Nanobody variants against a DUF3630 family protein

Our target is a DUF3630 family protein from Budviciaceae, possibly a single domain of it: MAKEIIVCGVSIKVKNSVSIYNQIASLNLDQSFSAIIDYLDEDLLQIEFNNGNIVDIGWYPSFDEQGAFIIHTISDNNWDQPHAKFTTRNSTDLITLLKQSITMASA

Here is the starting nanobody, numbered sequentially rather than by an antibody scheme: QLQLVESGGGLVQAGGSLRLSCTASGSALSMGWFRQGPGKEREFVAYIVIPLGSTYYADSVKGRFTISRDNAKNTLYLQMNSLKSEDTAVYYCAALLVTDEDEVVWGKGTRVTVSS

Co-folded model of the target and the binder:
């Protein structure tokens, strides 16, 4: 079953998920990071897939204007050695990297 | 249909260099390189997000590998310097398609062997 999530105004299809935690749709990325800093923590988006893979977005360090979004792709619940990791402060890149991560993780 | 053709793999001594190429037959949102070493899962190496051209690298290759793209030839390059035995793998080109399904297309891979 495909579900849809909204990220920065973009609808993204998510195939083969078993759970979705989504706080990133509530973020107003048109504002400066300082204006939304109280919402920028390590728990912004997490998708668990049927195959046991996880895609996770957080802001690191939490509540730090000099931080960045990190997208992790995790297999076998191994957070110490992620399958992939992308760090970005660019919201357009975040969308593309998330689509890439979801597509690969859901396979 | 997008197709990806890799080339440039081979045998090289540690400390040496190789340049991989990947020619795409269509448009993509992003392109990159992944690799699969003996007995390992396929892992991320380097990526370019289109159109801004932002680049992203795995920590294990940062400073040694450089990804670039020739838009006119629709060709992706991976310049690999200071090669280590741990870099031995089949290297795969990948592209994220701009379609209603947002699919990843993989090349067949090119083998890189780094000897000590």
């Amino acid at each position: 079953m495909a579900k849809e999530i909204i990220v920065c105004g973009v609808s993204i299809k998510v195939k083969n998920s078993v759970s979705i935690y989504n706080q990133i749709a509530s973020l107003n990325l048109d504002q400066s990071f300082s204006a939304i800093i109280d919402y920028l923590d390590e728990d912004l988006l997490q998708i668990e897939f049927n195959n046991g893979n996880i895609v996770d977005i957080g802001w690191y360090p939490s509540f730090d204007e000099q931080g960045a979004f990190i997208i992790h792709t995790i297999s076998d619940n191994n957070w110490d050695q992620p399958h992939a990791k992308f760090t970005t402060r660019n919201s357009t890149d975040l969308i593309t990297l998330l689509k890439q991560s979801i597509t690969m993780a859901s396979a | 249909q997008l197709q990806l053709v890799e080339s440039g793999g081979g045998l090289v001594q540690a400390g040496g260099s190789l340049r991989l190429s990947c020619t795409a037959s269509g448009s993509a949102l992003s392109m990159g390189w992944f690799r699969q070493g003996p007995g390992k899962e396929r892992e991320f190496v380097a990526y370019i997000v289109i159109p801004l051209g932002s680049t992203y690298y795995a920590d294990s290759v940062k400073g040694r590998f450089t990804i670039s793209r020739d838009n006119a030839k629709n060709t992706l390059y991976l310049q690999m310097n200071s090669l280590k035995s741990e870099d031995t793998a089949v290297y795969y080109c990948a592209a994220l398609l701009v379609t209603d399904e947002d699919e990843v297309v993989w090349g067949k891979g090119t083998r890189v062997t780094v000897s000590s």

No affinity measurements back what follows; the structures and outcomes are all predictions.

We begin with L to H at position 96, early in the nanobody's CDR3 loop, and the variant is less likely to bind, by the model. The leucine only grazes T96, K99 and Q100 on a target helix. With the more polar histidine there is no reliable picture of the complex, so contacts cannot explain the drop. The starting design remains the current lead.

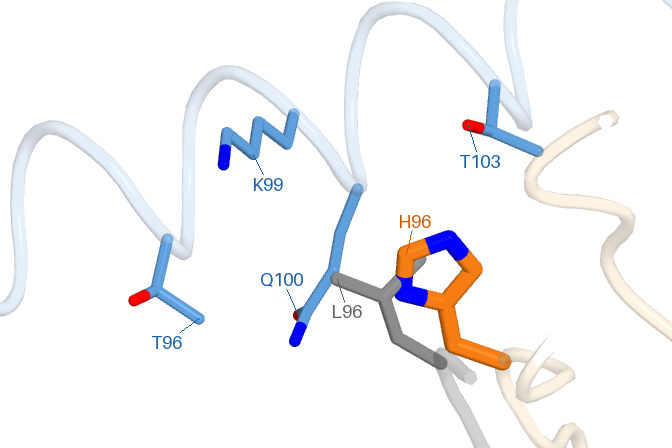
L to H at position 96, with the old side chain in gray, the new one in orange, and target T96, K99, Q100 and T103 in blue. Here and below, any dashes link polar atoms that lie close in one sampled model; the text counts only contacts that most of the models share.

Round two swaps Y to L at position 56, at the edge of CDR2, and we expect a weaker binder. The tyrosine lies against target F86, T87, T88 and L97 and hydrogen-bonds to T88 and D93, spanning a strand and the helix. The variant cannot be placed with confidence, but leucine lacks both ring and hydroxyl, which plausibly accounts for the loss. We keep tyrosine.

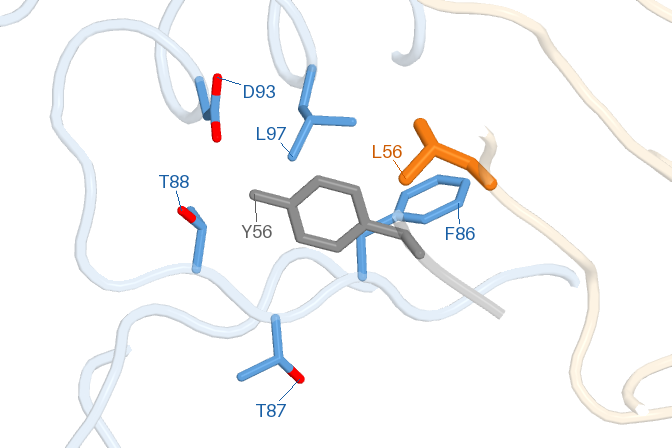
Y to L at position 56, beside target F86, T87, T88, D93 and L97.

Next comes L to I at position 96, which the model makes less likely to bind. Leucine's light contacts with target T96, K99 and Q100 give way to an uncertain arrangement. Since isoleucine is similarly greasy but branches closer to the backbone, shape may matter here. Leucine stays.

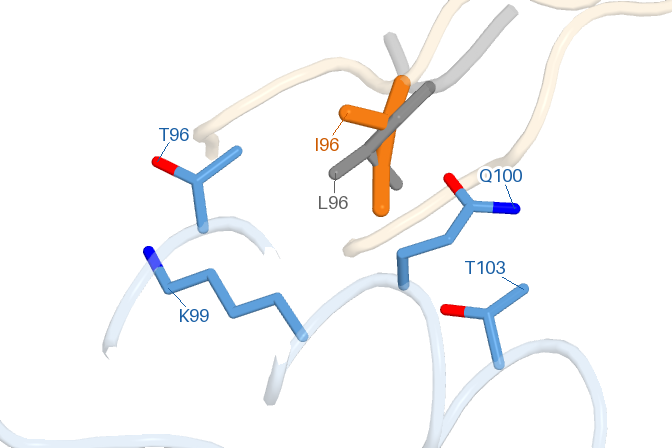
L to I at position 96, with target T96, K99, Q100 and T103.

In round four, D to N at position 102, in CDR3, gives what is expected to be a stronger binder. Both residues rest against target K99 and hydrogen-bond through their backbone to target T103. Asparagine gives up the salt bridge to K99 but bonds to the backbone of target K13, perhaps because an amide can donate a hydrogen bond where a carboxylate cannot. Elsewhere, nanobody W106 loses contact with target M104. This variant becomes the current lead.

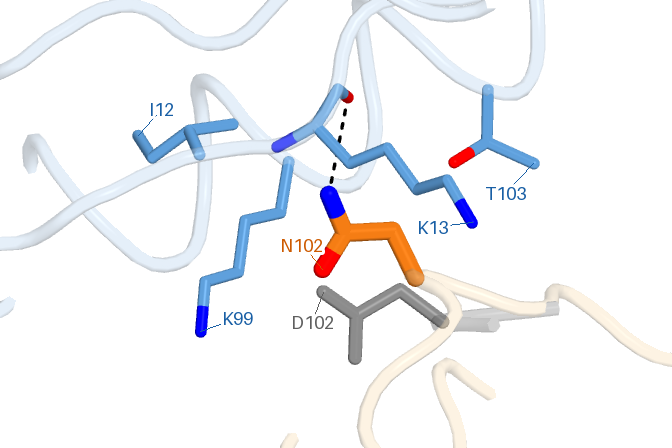
D to N at position 102, near target I12, K13, K99 and T103.

From there we try N to F at position 102, and by the model, binding becomes far less likely. Phenylalanine's side chain cannot reproduce the hydrogen bond to target K13, and its rigid ring may be too bulky for the site. That is an inference, because the new complex is poorly defined. Asparagine is retained.

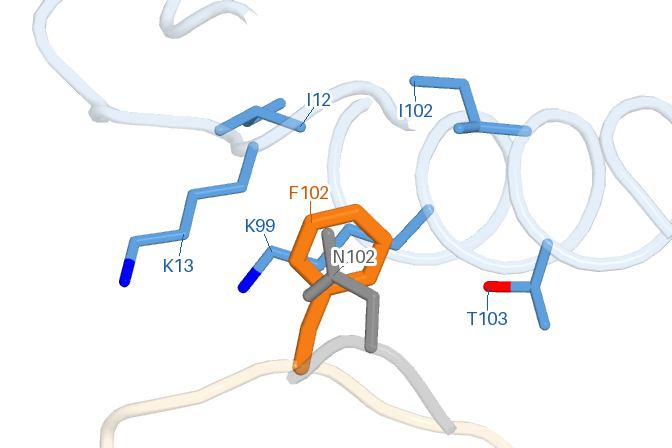
N to F at position 102, among target I12, K13, K99, I102 and T103.

Round six is Y to H at position 56, expected to be a much weaker binder. In the current lead, tyrosine covers target F86, T87, T88, D93 and L97. We have no trustworthy structure for histidine, but its smaller ring may be unable to fill that space while reaching the hydrogen-bond partners T88 and D93. The swap is dropped.

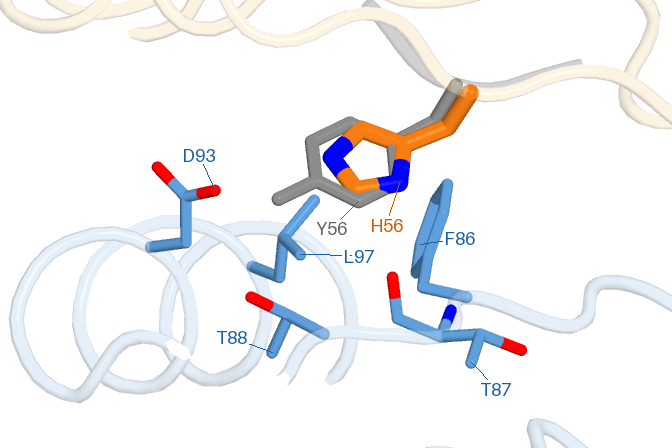
Y to H at position 56, facing target F86, T87, T88, D93 and L97.

With Y to N at position 56, the model finds the nanobody far less likely to bind. Its placement is again uncertain. Asparagine can form hydrogen bonds, but probably lacks the reach and flat surface that let tyrosine join the target's strand to its helix. The current lead stands.

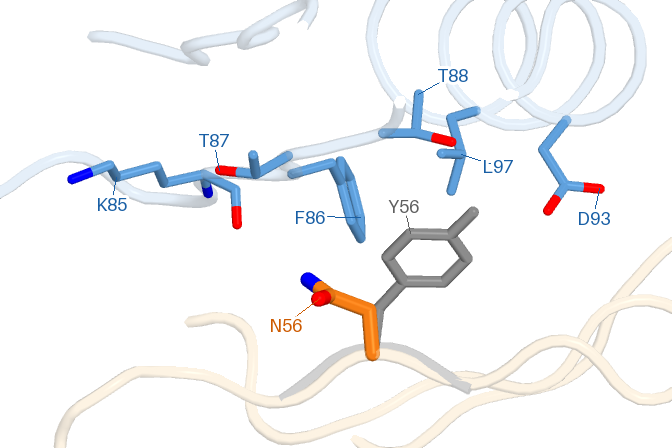
Y to N at position 56, laid onto the earlier design's pose, with target K85, F86, T87, T88, D93 and L97.

Round eight takes L to S at position 52, in CDR2, and the result is expected to be a much stronger binder. Leucine merely brushes target N90 and D93, whereas serine hydrogen-bonds to D93, joining nanobody S54 and Y56 around that carboxylate. A small hydroxyl seems to suit this polar spot better than a hydrocarbon. Although nanobody E41 loses its hydrogen bond to target S75, we carry the serine forward.

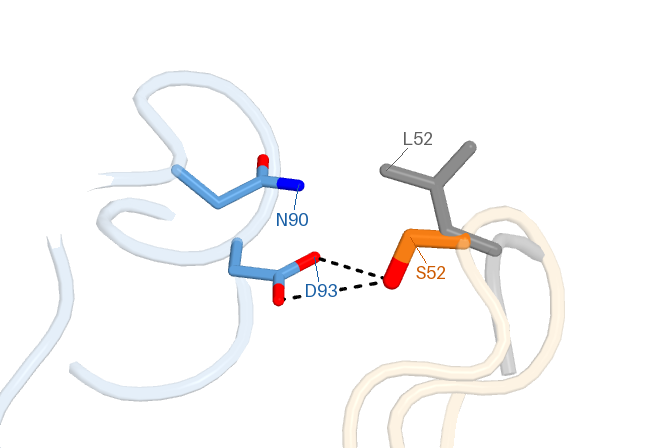
L to S at position 52, next to target N90 and D93.

Over in CDR1, S to G at position 30 makes binding more likely, by the model. Both residues hardly reach target T96, so the direct contact explains little. However, nanobody L96 now settles against that threonine, which suggests that removing the side chain lets the neighboring loops adjust. Glycine joins the current lead.

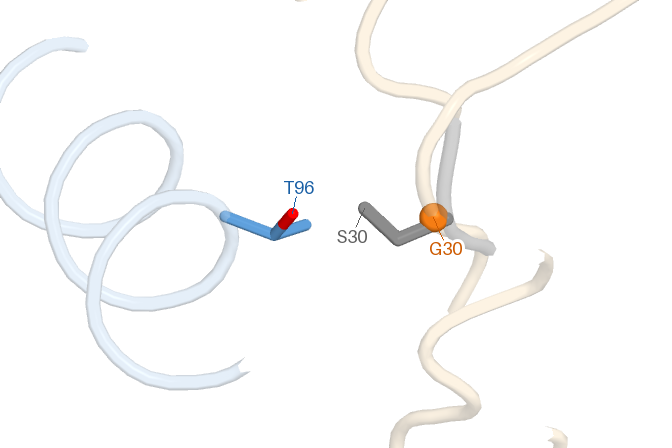
S to G at position 30, with target T96.

Round ten, N to L at position 102, leaves predicted binding about the same. The hydrogen bonds to target K13 and T103 disappear, while leucine nestles against target I12, K99 and I102, and nanobody E41 regains its bond to target S75. Nonpolar contact may be making up for the lost polar bonds. With no clear advantage, we stay with asparagine.

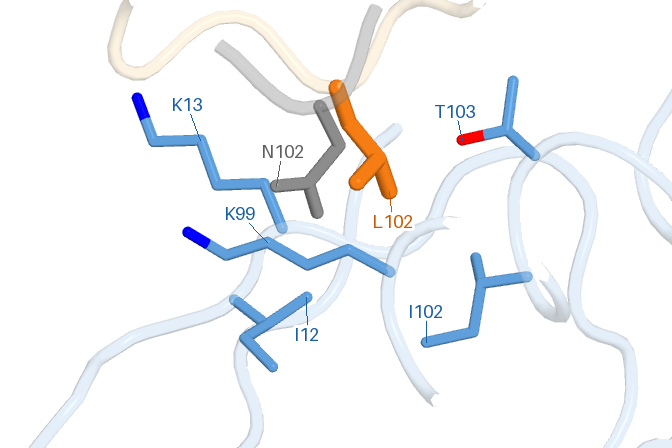
N to L at position 102, among target I12, K13, K99, I102 and T103.

Now take L to Y at position 96, where the expectation is a much weaker binder. Leucine in the current lead sits against target T96 and K99, and tyrosine keeps only K99. Farther away, nanobody F34 parts from target Q100, and nanobody E41 loses a hydrogen bond to target H83. The larger ring may shift how the whole nanobody sits, and we keep leucine.

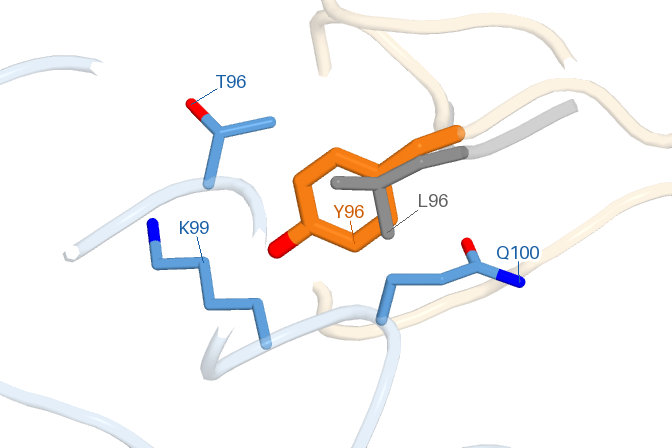
L to Y at position 96, beside target T96, K99 and Q100.

In round twelve, Y to A at position 56 leaves the design far less likely to bind, by the model. Of tyrosine's target partners, alanine retains only F86, and the hydrogen bonds to T88 and D93 vanish. Nanobody F34 and E41 also lose their contacts with target Q100 and H83, respectively. The tyrosine appears to steady the interface well beyond its own patch, and it stays.

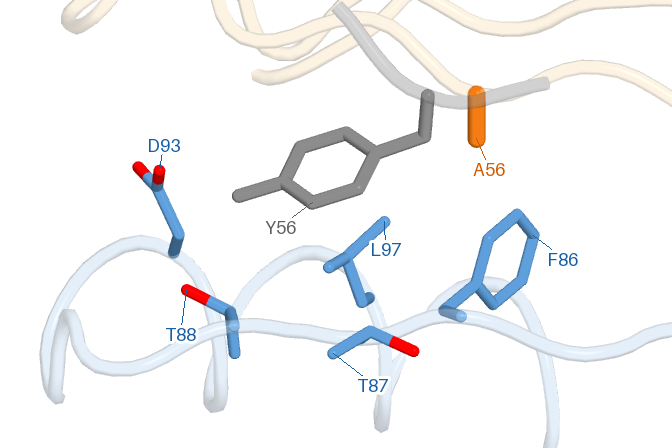
Y to A at position 56, with target F86, T87, T88, D93 and L97.

Swapping E to D at position 101, in CDR3, makes little difference to expected binding. Either acid forms a salt bridge with target K13, whose long, flexible side chain can presumably accommodate a shorter partner. The current lead keeps its glutamate.

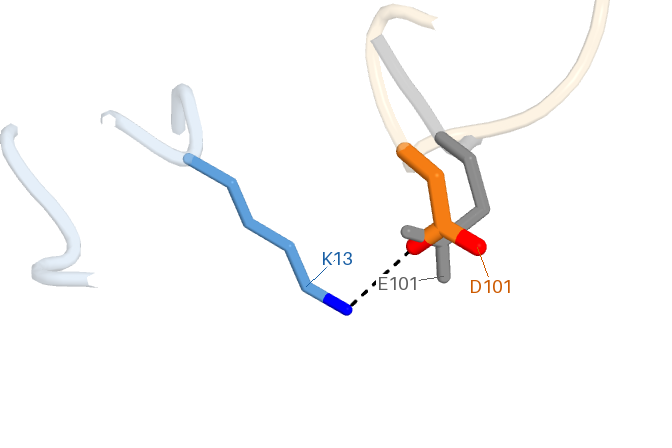
E to D at position 101, opposite target K13.

Round fourteen brings N to Q at position 102, and the model finds it about as likely to bind. Glutamine preserves the hydrogen bonds to target K13 and T103 and the contact with K99, while its longer side chain also leans on target I12 and K13. That extra contact brings no evident benefit, so asparagine remains.

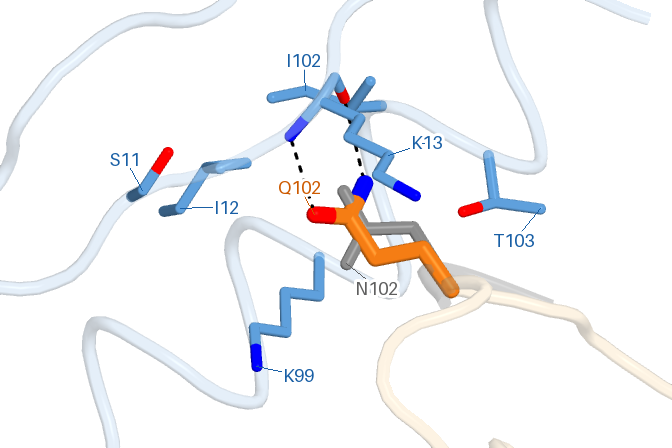
N to Q at position 102, surrounded by target S11, I12, K13, K99, I102 and T103.

Then N to D at position 102 restores the starting residue, with predicted binding essentially unchanged. The salt bridge to target K99 returns, the bond to target K13 goes, and nanobody R42 loses its backbone hydrogen bond to target H83. Recall that asparagine came out ahead in round four. Its advantage seems to depend on the rest of the design, in a way these contacts do not explain. The current lead holds.

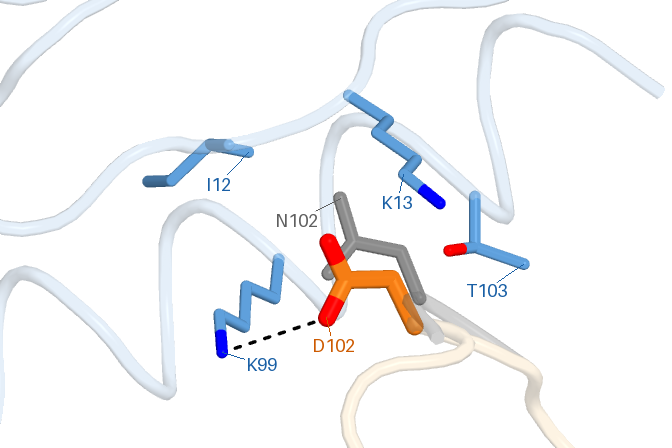
N to D at position 102, near target I12, K13, K99 and T103.

Round sixteen changes E to H at position 103, also in CDR3, and we expect a binder of similar strength. Each residue only skims target T103, which may be why losing the negative charge matters so little. We leave the glutamate in place.

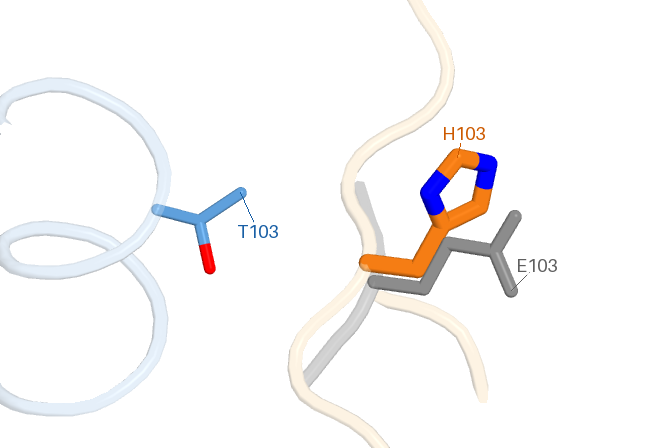
E to H at position 103, alongside target T103.

The best design overall therefore combines D to N at position 102, L to S at position 52 and S to G at position 30. Its interface is confidently modelled, and it is expected to be a much stronger binder than the start.

Here is its sequence: QLQLVESGGGLVQAGGSLRLSCTASGSALGMGWFRQGPGKEREFVAYIVIPSGSTYYADSVKGRFTISRDNAKNTLYLQMNSLKSEDTAVYYCAALLVTDENEVVWGKGTRVTVSS

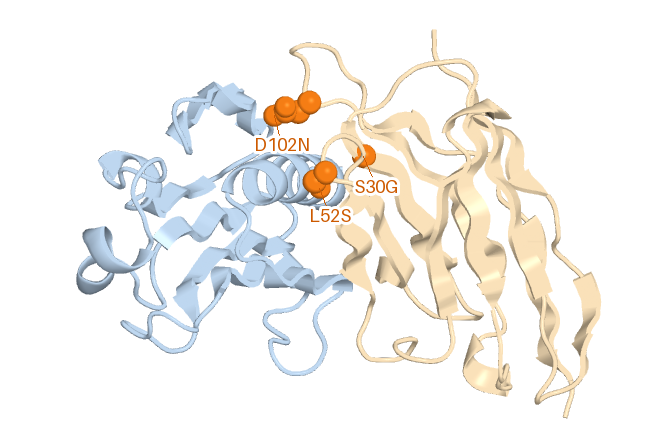
The whole final complex, with the target in pale blue, the nanobody in pale orange and the side chains that differ from the start as orange spheres.

So what does this target want from a binder? The predictions favor an aromatic, nonpolar face laid across its strand and helix. Nanobody Y56 is central, pairing a broad ring with hydrogen bonds to target T88 and D93. Nanobody F34, F44, Y47 and V49 extend that face over target F86, L97, Q100 and M104, though no swap here tests them. The predictions also favor a small hydrogen-bond donor at nanobody position 52, facing target D93, along with glycine at 30 and leucine at 96.

Farther along CDR3 the model allows more freedom. Either acid serves at 101, glutamate or histidine at 103, and asparagine, glutamine, aspartate or leucine at 102 once S52 and G30 are present. What the predictions advise against is a smaller replacement for Y56, a ring or an early branch at 96, leucine at 52, and phenylalanine at 102.